User: The target is a type II toxin-antitoxin system PemK/MazF family toxin: MKGDIVFVRFPYTDMTNAKPRPALVLHEEKDEVVLAYISSRVPIVPTKTDVLVLRSDSFFEATGLKRDSVIKLSVLATLKKWFIEGLFGEADGTLRHEINTKLALCYRL

The starting antibody Fv, numbered sequentially along each chain, is: VH: EVQLVQSGAEVKKPGSSVKVSCKASGYDITSSRMHWVRQAPGQGLEWIGEIYSRYSEIKYNQKFKDRATLTVDKSTSTAYMELSSLRSEDTAVYYCARGMFQESQSVIAVWGQGTLVTVSS VL: DIQMTQSPSSVSASVGDRVTITCKASQSVGIYLAWYQQKPGKSPKLLIYKAGNLYSGVPSRFSDSGSGTDFTLTISSLQPEDFATYFCQQDFSETQTFGGGTKVEIK

Here is the predicted structure of the unmutated complex.
């Protein structure tokens, strides 16, 4: 569902050796989902497409993430739902507001 | 604590259907995949399919796709496997099994106790 | 479907023996290979997942090796509680498959 933080078998490496990573669900089709990549490599200077998810943030616990993380709204993938290994948690209303604000800034034509 | 408790043993006639239940406790049943696996007497494990109800995603082993139906009732935290047009070769122990995360890796680690389904005339 | 072929189908061994079980996939499954132990009348028990990862609480005498198509499970020093049937399983493809099993029994 939109706003879920899921554990996904990402195909950015060789599919035979790909390991699951956290991702944000942005959109759900019948057989596929659109995902934004989540990294534990938090940048010193975030870009306009980065959403920080820090352990100090009030919304962190709901995400189910274990480390300071960044949602990279510039790194999207469309994958079959089968690649979803499981549910970490979800973005709450506060985090969703920040995500939606940055999505509007970055992808508005 | 995560637990999967299945319905009791059943004896069925050829041509009928069976619906095995699997009640989940200790987690949200919709948050991960539920697998169904069977084992005929003295035989190996055979994967029937899986359901991820949060994403309305169901996959069947091609062998069972025309006879098996997987469902989840969130309100009772119960998964179901229904197998129709039963034959004697469907005699087996049927297991539900939950995918879960261990160290950020998906594993099938929690199994129900099994349900013996006997198909005989 | 990806066929998983285990060998041997059974092995007779004594306590303290080193036991090796093989599993061959009909096509590459990468690291998406798991091993299970099953005792009579019991549900399967996960030993190793995603090739090489020992599940929590599993003794260190269990290990595996391999990737792609050829995998081995090794029990370095067989204990009385290790007499059981062992299965490999792939989850590389959307249709999951198990090996036929290897029964480890007392010599």
């Amino acid at each position: 569902m939109k706003g879920d933080i899921v554990f996904v078998r990402f195909p950015y490496t060789d599919m035979t050796n790909a390991k699951p990573r956290p991702a944000l669900v942005l959109h759900e089709e019948k057989d596929e989902v659109v995902l934004a990549y989540i990294s534990s490599r938090v940048p010193i200077v975030p870009t306009k497409t980065d959403v920080l998810v820090l352990r100090s943030d009030s919304f962190f616990e709901a995400t189910g993430l274990k480390r300071d993380s960044v949602i990279k709204l510039s790194v999207l993938a469309t994958l079959k739902k089968w690649f979803i290994e499981g549910l970490f948690g979800e973005a709450d209303g506060t985090l969703r507001h920040e995500i939606n604000t940055k999505l509007a800034l970055c992808y508005r034509l | 604590e995560v637990q999967l408790v299945q319905s009791g043993a059943e004896v069925k006639k050829p041509g009928s259907s069976v619906k095995v239940s699997c009640k989940a406790s200790g987690y949200d049943i919709t948050s991960s995949r539920m697998h169904w696996v069977r084992q005929a007497p003295g035989q190996g494990l055979e994967w029937i399919g899986e359901i991820y109800s949060r994403y309305s995603e169901i996959k069947y082993n091609q062998k069972f796709k025309d006879r098996a139906t997987l469902t989840v009732d969130k309100s009772t935290s119960t998964a179901y496997m229904e197998l129709s047009s039963l034959r004697s070769e469907d005699t087996a122990v049927y297991y539900c099994a939950r995918g879960m995360f261990q160290e950020s890796q998906s594993v099938i680690a929690v199994w129900g106790q099994g349900t013996l389904v006997t198909v005989s005339s | 479907d990806i066929q998983m072929t285990q060998s041997p189908s059974s092995v007779s061994a004594s306590v303290g023996d080193r036991v090796t079980i093989t599993c061959k996939a009909s096509q590459s499954v990468g690291i998406y290979l798991a091993w299970y132990q099953q005792k009579p009348g019991k549900s399967p028990k996960l030993l190793i997942y995603k090739a090489g990862n020992l599940y929590s609480g599993v003794p260190s005498r269990f290990s595996d090796s391999g990737s792609g198509t050829d995998f081995t499970l090794t029990i370095s020093s067989l204990q009385p509680e290790d007499f059981a049937t062992y299965f490999c399983q792939q989850d590389f493809s959307e249709t999951q498959t198990f090996g036929g099993g290897t029964k480890v029994e007392i010599k």

Reply: All structures and outcomes here are computed predictions, so real binding may differ.

User: What happens with heavy-chain Arg54Trp and Tyr55Leu?

Reply: This candidate scores far below the starting design, which remains the reference. Arg54 forms a salt bridge with target Asp4, while Tyr55 hydrogen-bonds to Asp4 and nestles among target Met1, Val33, Lys81 and Ile84. The candidate cannot be placed reliably, so its contacts are unknown.

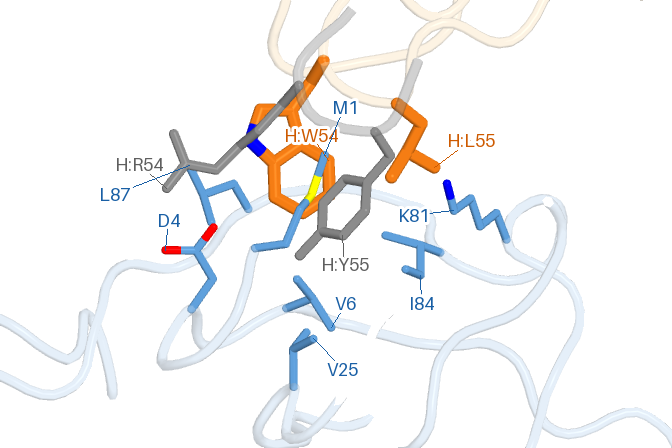
Heavy-chain Arg54Trp and Tyr55Leu near target Met1, Asp4 and Ile84, with old side chains gray, new ones orange and target residues blue. Dashes in these pictures mark polar contacts in a single prediction; only those that persist from model to model count as bonds in the text.

User: And heavy-chain Tyr52Arg with light-chain Asp91Asn?

Reply: It is a far poorer predicted binder, with no dependable placement. Tyr52 lies against target Ile84 and hydrogen-bonds to the Leu87 backbone, and Asp91 pairs with target Arg9. Removing either the ring or the negative charge could be responsible.

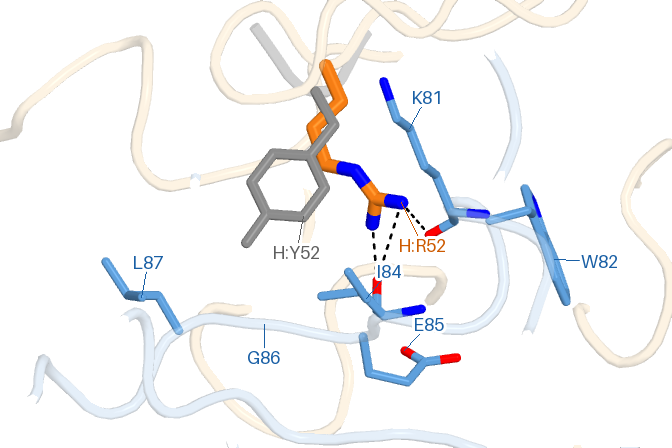
Heavy-chain Tyr52Arg near target Ile84 and Leu87.

User: What about heavy-chain Ser104Leu with light-chain Gly30Ser?

Reply: It scores about level with the reference, which stays. Leucine meets target Phe7 just as serine does, and position 30 loses only a glancing touch of target Thr16.

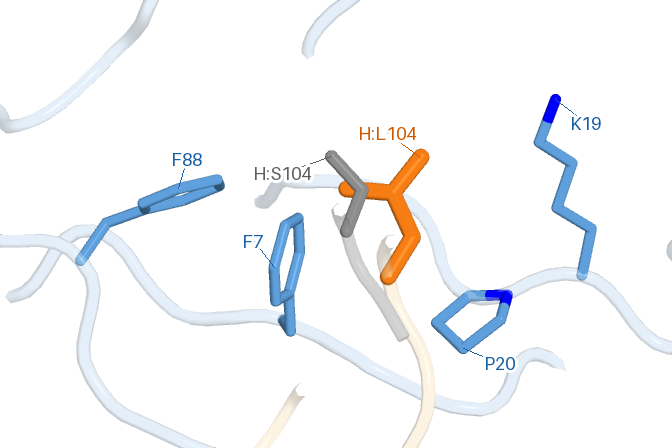
Heavy-chain Ser104Leu near target Phe7 and Pro20.

User: How does heavy-chain Tyr55Arg fare alone?

Reply: It scores far below the reference, and its position on the target is uncertain. Tyrosine probably suits this partly nonpolar pocket because it fills the space while hydrogen-bonding to target Asp4 and the Met1 backbone, a fit that flexible, charged arginine would struggle to copy.

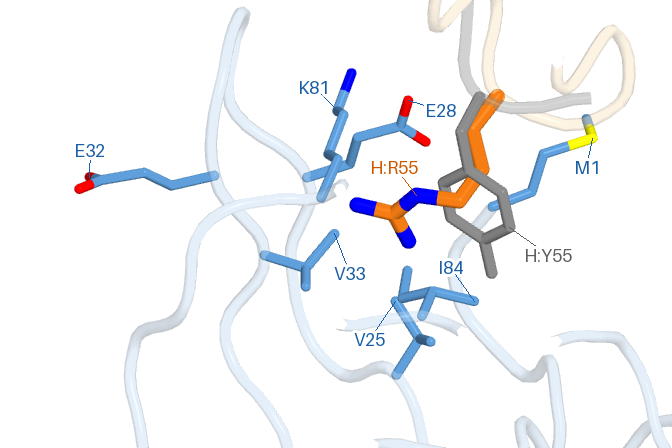
Heavy-chain Tyr55Arg, laid onto the earlier pose, near target Met1, Val33 and Ile84.

User: What do heavy-chain Glu57Asp and Phe101Asn do?

Reply: They give a better predicted binder, which becomes the reference. The shorter Asp57 stays against target Lys81 and trades packing with target Trp82 for a hydrogen bond to its backbone. Asn101 gives up phenylalanine's contacts with target Phe7, Glu85 and Leu87, only grazing Gly86. The new bond may help, but neither change is isolated.

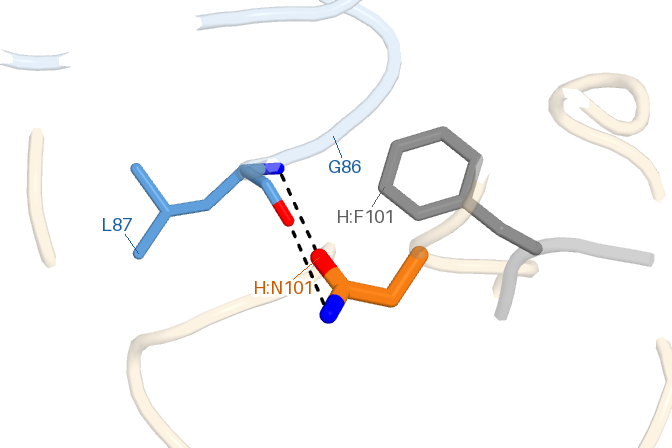
Heavy-chain Phe101Asn near target Gly86 and Leu87, with the old binder laid onto the new pose.

User: And heavy-chain Glu103Leu with light-chain Ser93Met?

Reply: This pair scores below the reference. Glu103 rests against target Phe7, whereas leucine only skims target Pro20 and Glu85. Position 93 hardly reaches target Trp82 either way, so the added nonpolar surface seems to find little to cover.

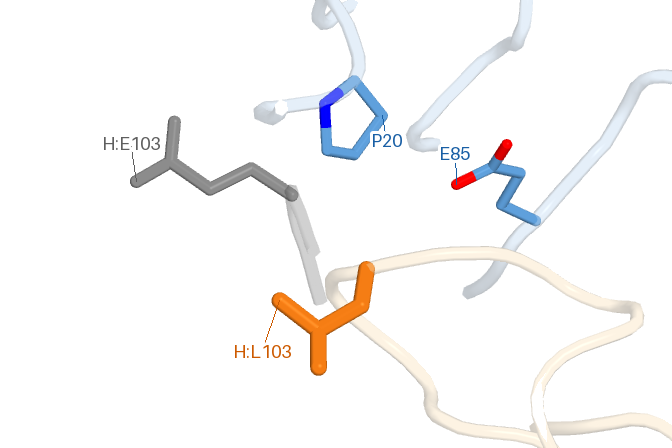
Heavy-chain Glu103Leu near target Pro20 and Glu85, with the old binder laid onto the new pose.

User: What about heavy-chain Arg54Tyr and Ser106Ala?

Reply: The result is a far poorer predicted binder. Tyr54 hydrogen-bonds to target Asp4 but cannot supply arginine's salt bridge, and Ala106 lacks the hydroxyl that bonds to target Arg9. Either loss may matter.

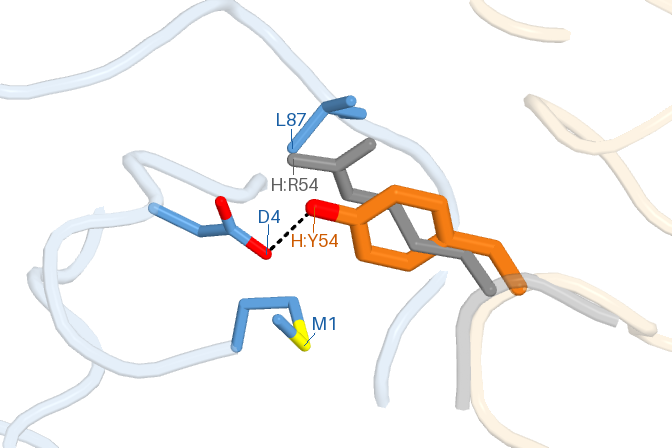
Heavy-chain Arg54Tyr near target Met1, Asp4 and Leu87.

User: How do light-chain Ile31Ser and Phe92Ile compare?

Reply: They score about the same as the reference and are not kept. Position 31 still hydrogen-bonds to the target Thr16 backbone. Position 92 holds target Arg9 through its own backbone, which may explain why another side chain is tolerated.

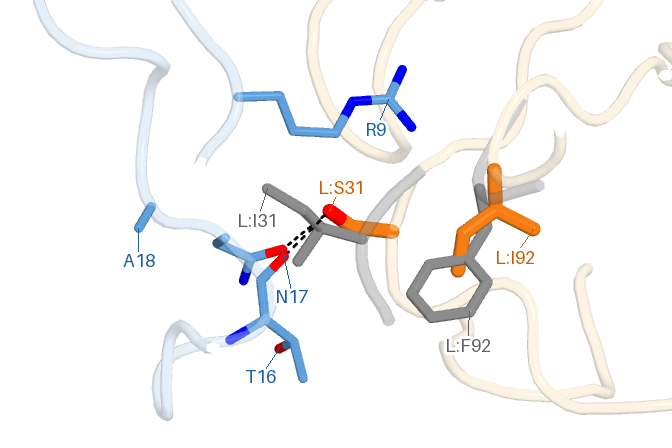
Light-chain Ile31Ser and Phe92Ile near target Arg9 and Thr16.

User: And heavy-chain Asp57Phe with Lys59Ala?

Reply: That candidate is a poorer predicted binder. Phe57 lies against target Lys81 and Trp82 but loses the hydrogen bond to the Trp82 backbone, while Ala59 drops a faint Trp82 contact. Bulk apparently does not replace the polar interaction.

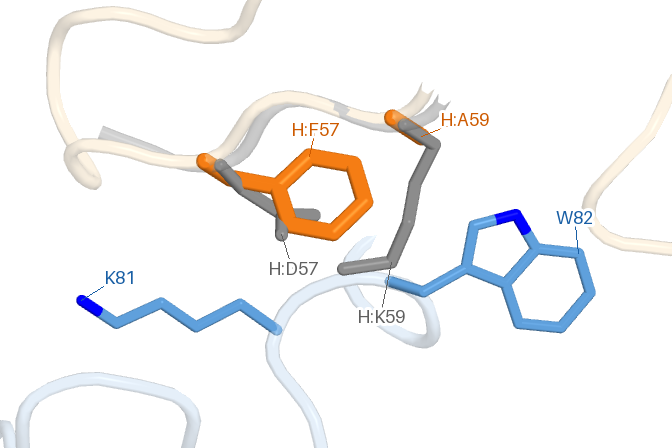
Heavy-chain Asp57Phe and Lys59Ala near target Lys81 and Trp82.

User: What comes of heavy-chain Glu103Phe with light-chain Glu94Tyr?

Reply: It scores below the reference. Phe103 adds contact with target Phe88, but Tyr94 forfeits the salt bridge to target Lys80, and heavy-chain Arg33 lets go of target Trp82. These losses plausibly outweigh the aromatic gain.

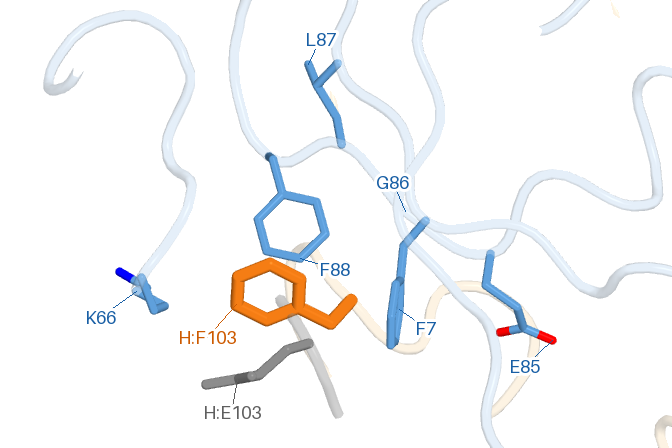
Heavy-chain Glu103Phe near target Phe7 and Phe88, with the old binder laid onto the new pose.

User: What about light-chain Tyr32Val and Glu94Val?

Reply: Together they score far below the reference. Tyr32 lies along target Arg9 and hydrogen-bonds to the target Ala18 backbone, whereas valine scarcely reaches Arg9. Val94 still touches target Trp82 but cannot pair with Lys80. Both reach and charge are lost, and their effects cannot be separated.

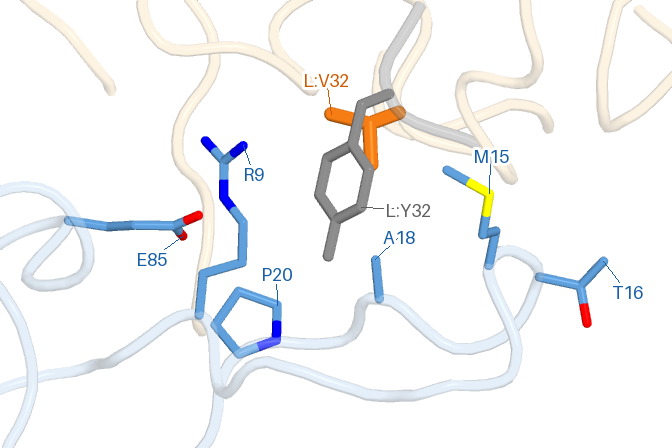
Light-chain Tyr32Val near target Arg9 and Ala18.

User: How does heavy-chain Ser106His fare alone?

Reply: It scores above the reference and replaces it. Serine hydrogen-bonds to target Arg9, while histidine sits against target Trp82 and bonds to its backbone. A ring that does both seems worth more, even though light-chain Ile31 and Tyr32 lose hydrogen bonds to the target.

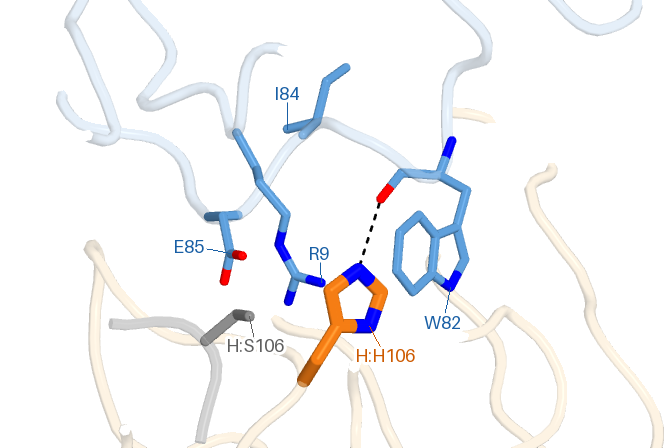
Heavy-chain Ser106His near target Arg9 and Trp82.

User: And heavy-chain Ser104His with Gln105Lys?

Reply: This is a poorer predicted binder. Position 104 stays marginal. Lys105 touches target Glu85 without forming a salt bridge, and the backbone-to-backbone hydrogen bond there disappears, as does the bond from heavy-chain Asp57 to target Trp82. Those losses may explain the decline.

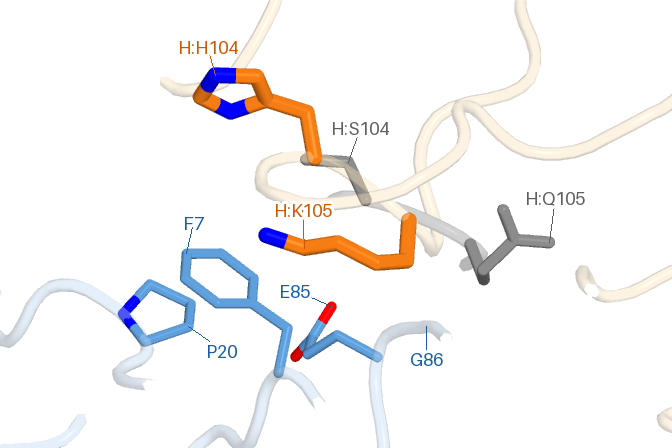
Heavy-chain Ser104His and Gln105Lys near target Phe7 and Glu85.

User: What do heavy-chain Gln102Gly and His106Ser do?

Reply: They score below the reference. Glycine loses glutamine's contact with target Phe88, and Ser106 returns from target Trp82 to Arg9. Undoing the histidine probably contributes, while glycine's share is unclear.

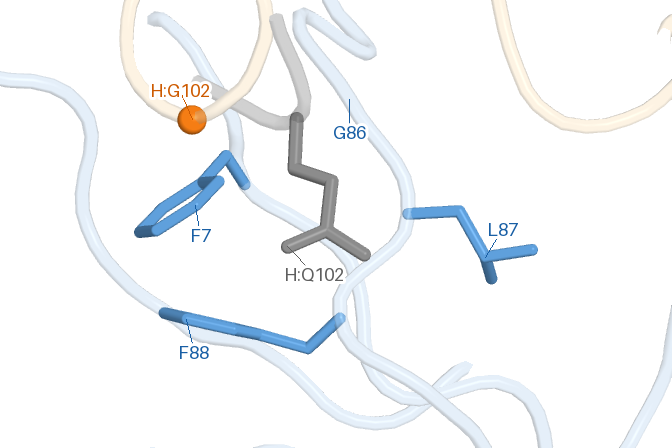
Heavy-chain Gln102Gly near target Phe7 and Phe88.

User: What about heavy-chain Arg33Val and Glu103Ser?

Reply: A poorer predicted binder results. Arg33 hydrogen-bonds to the backbone of target Lys81, Trp82 and Ile84, while short, nonpolar valine makes no lasting contact. Ser103 still meets target Phe7 but loses Phe88 and a salt bridge to target Lys66.

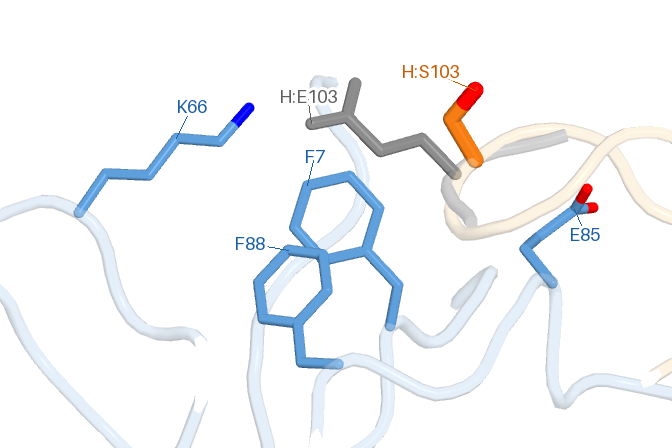
Heavy-chain Glu103Ser near target Phe7, Lys66 and Phe88.

User: And heavy-chain Gln102Pro with Gln105Asp?

Reply: This candidate scores above the reference, and both changes are kept. Their own contacts persist, Pro102 with target Phe88 and Asp105 with target Glu85, so they do not explain the gain. Elsewhere, heavy-chain Asn101 bonds to the target Leu87 backbone and light-chain Tyr32 regains target Ala18. A better-shaped loop is one possible reason.

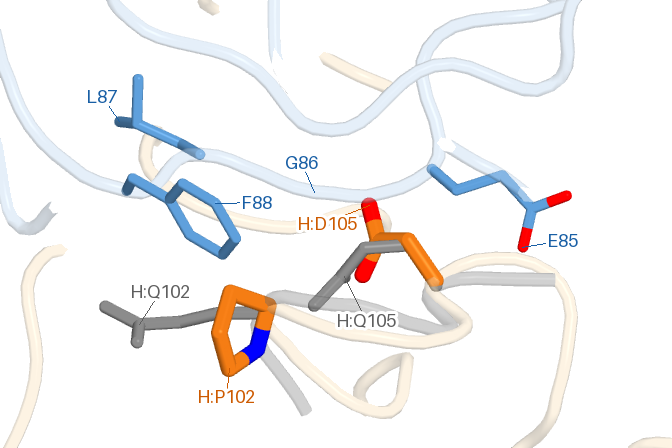
Heavy-chain Gln102Pro and Gln105Asp near target Glu85 and Phe88.

User: How do heavy-chain Arg54Tyr and Asp105Ala compare?

Reply: They score far below the reference. Ala105 stays against target Glu85, but Tyr54 again reduces the salt bridge with target Asp4 to a hydrogen bond, and the newly gained bonds to target Leu87 and Ala18 vanish. Every candidate lacking Arg54 falls sharply, suggesting its charge matters, although it is never changed alone.

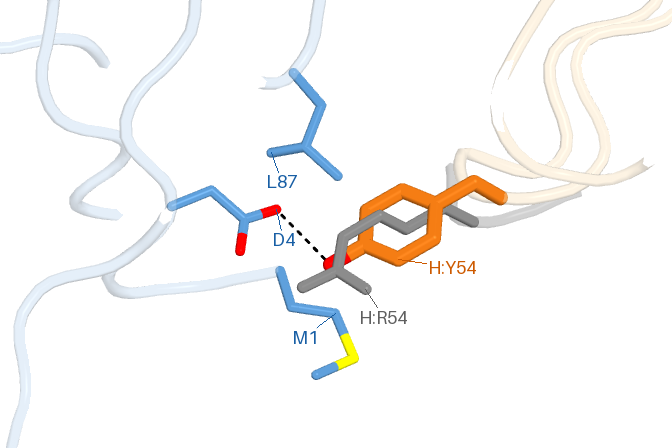
Heavy-chain Arg54Tyr beside target Met1, Asp4 and Leu87.

User: Which design comes out best overall?

Reply: The one carrying heavy-chain Glu57Asp, Phe101Asn, Gln102Pro, Gln105Asp and Ser106His is a far better predicted binder than the start, with a confidently modelled interface: VH: EVQLVQSGAEVKKPGSSVKVSCKASGYDITSSRMHWVRQAPGQGLEWIGEIYSRYSDIKYNQKFKDRATLTVDKSTSTAYMELSSLRSEDTAVYYCARGMNPESDHVIAVWGQGTLVTVSS VL: DIQMTQSPSSVSASVGDRVTITCKASQSVGIYLAWYQQKPGKSPKLLIYKAGNLYSGVPSRFSDSGSGTDFTLTISSLQPEDFATYFCQQDFSETQTFGGGTKVEIK

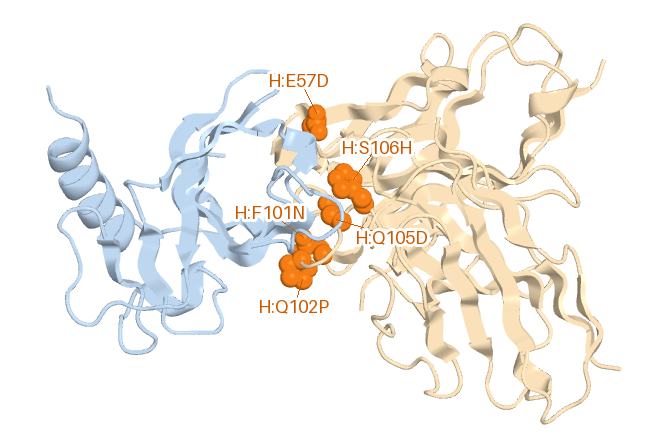
The whole final complex, with the target pale blue, the binder pale orange and side chains that differ from the start as orange spheres.

User: What does this target want from a binder?

Reply: The predictions favor rings that also hydrogen-bond: heavy-chain Tyr55 in the pocket by target Met1 and Ile84, and heavy-chain His106 against target Trp82. Single changes support both.

Paired changes suggest keeping complementary charges, with heavy-chain Arg54 facing target Asp4, and light-chain Asp91 and Glu94 facing target Arg9 and Lys80. They also favor polar side chains that can reach the target's backbone, such as heavy-chain Arg33 and Asp57 and light-chain Tyr32, along with heavy-chain Tyr52 against target Ile84 and the heavy-chain Asn101, Pro102 and Asp105 loop along the target's Glu85 to Phe88 strand.

The predictions argue against neutralizing those salt bridges, replacing the interface tyrosines, or trading polar contacts for hydrophobic bulk at heavy-chain 57 and 103.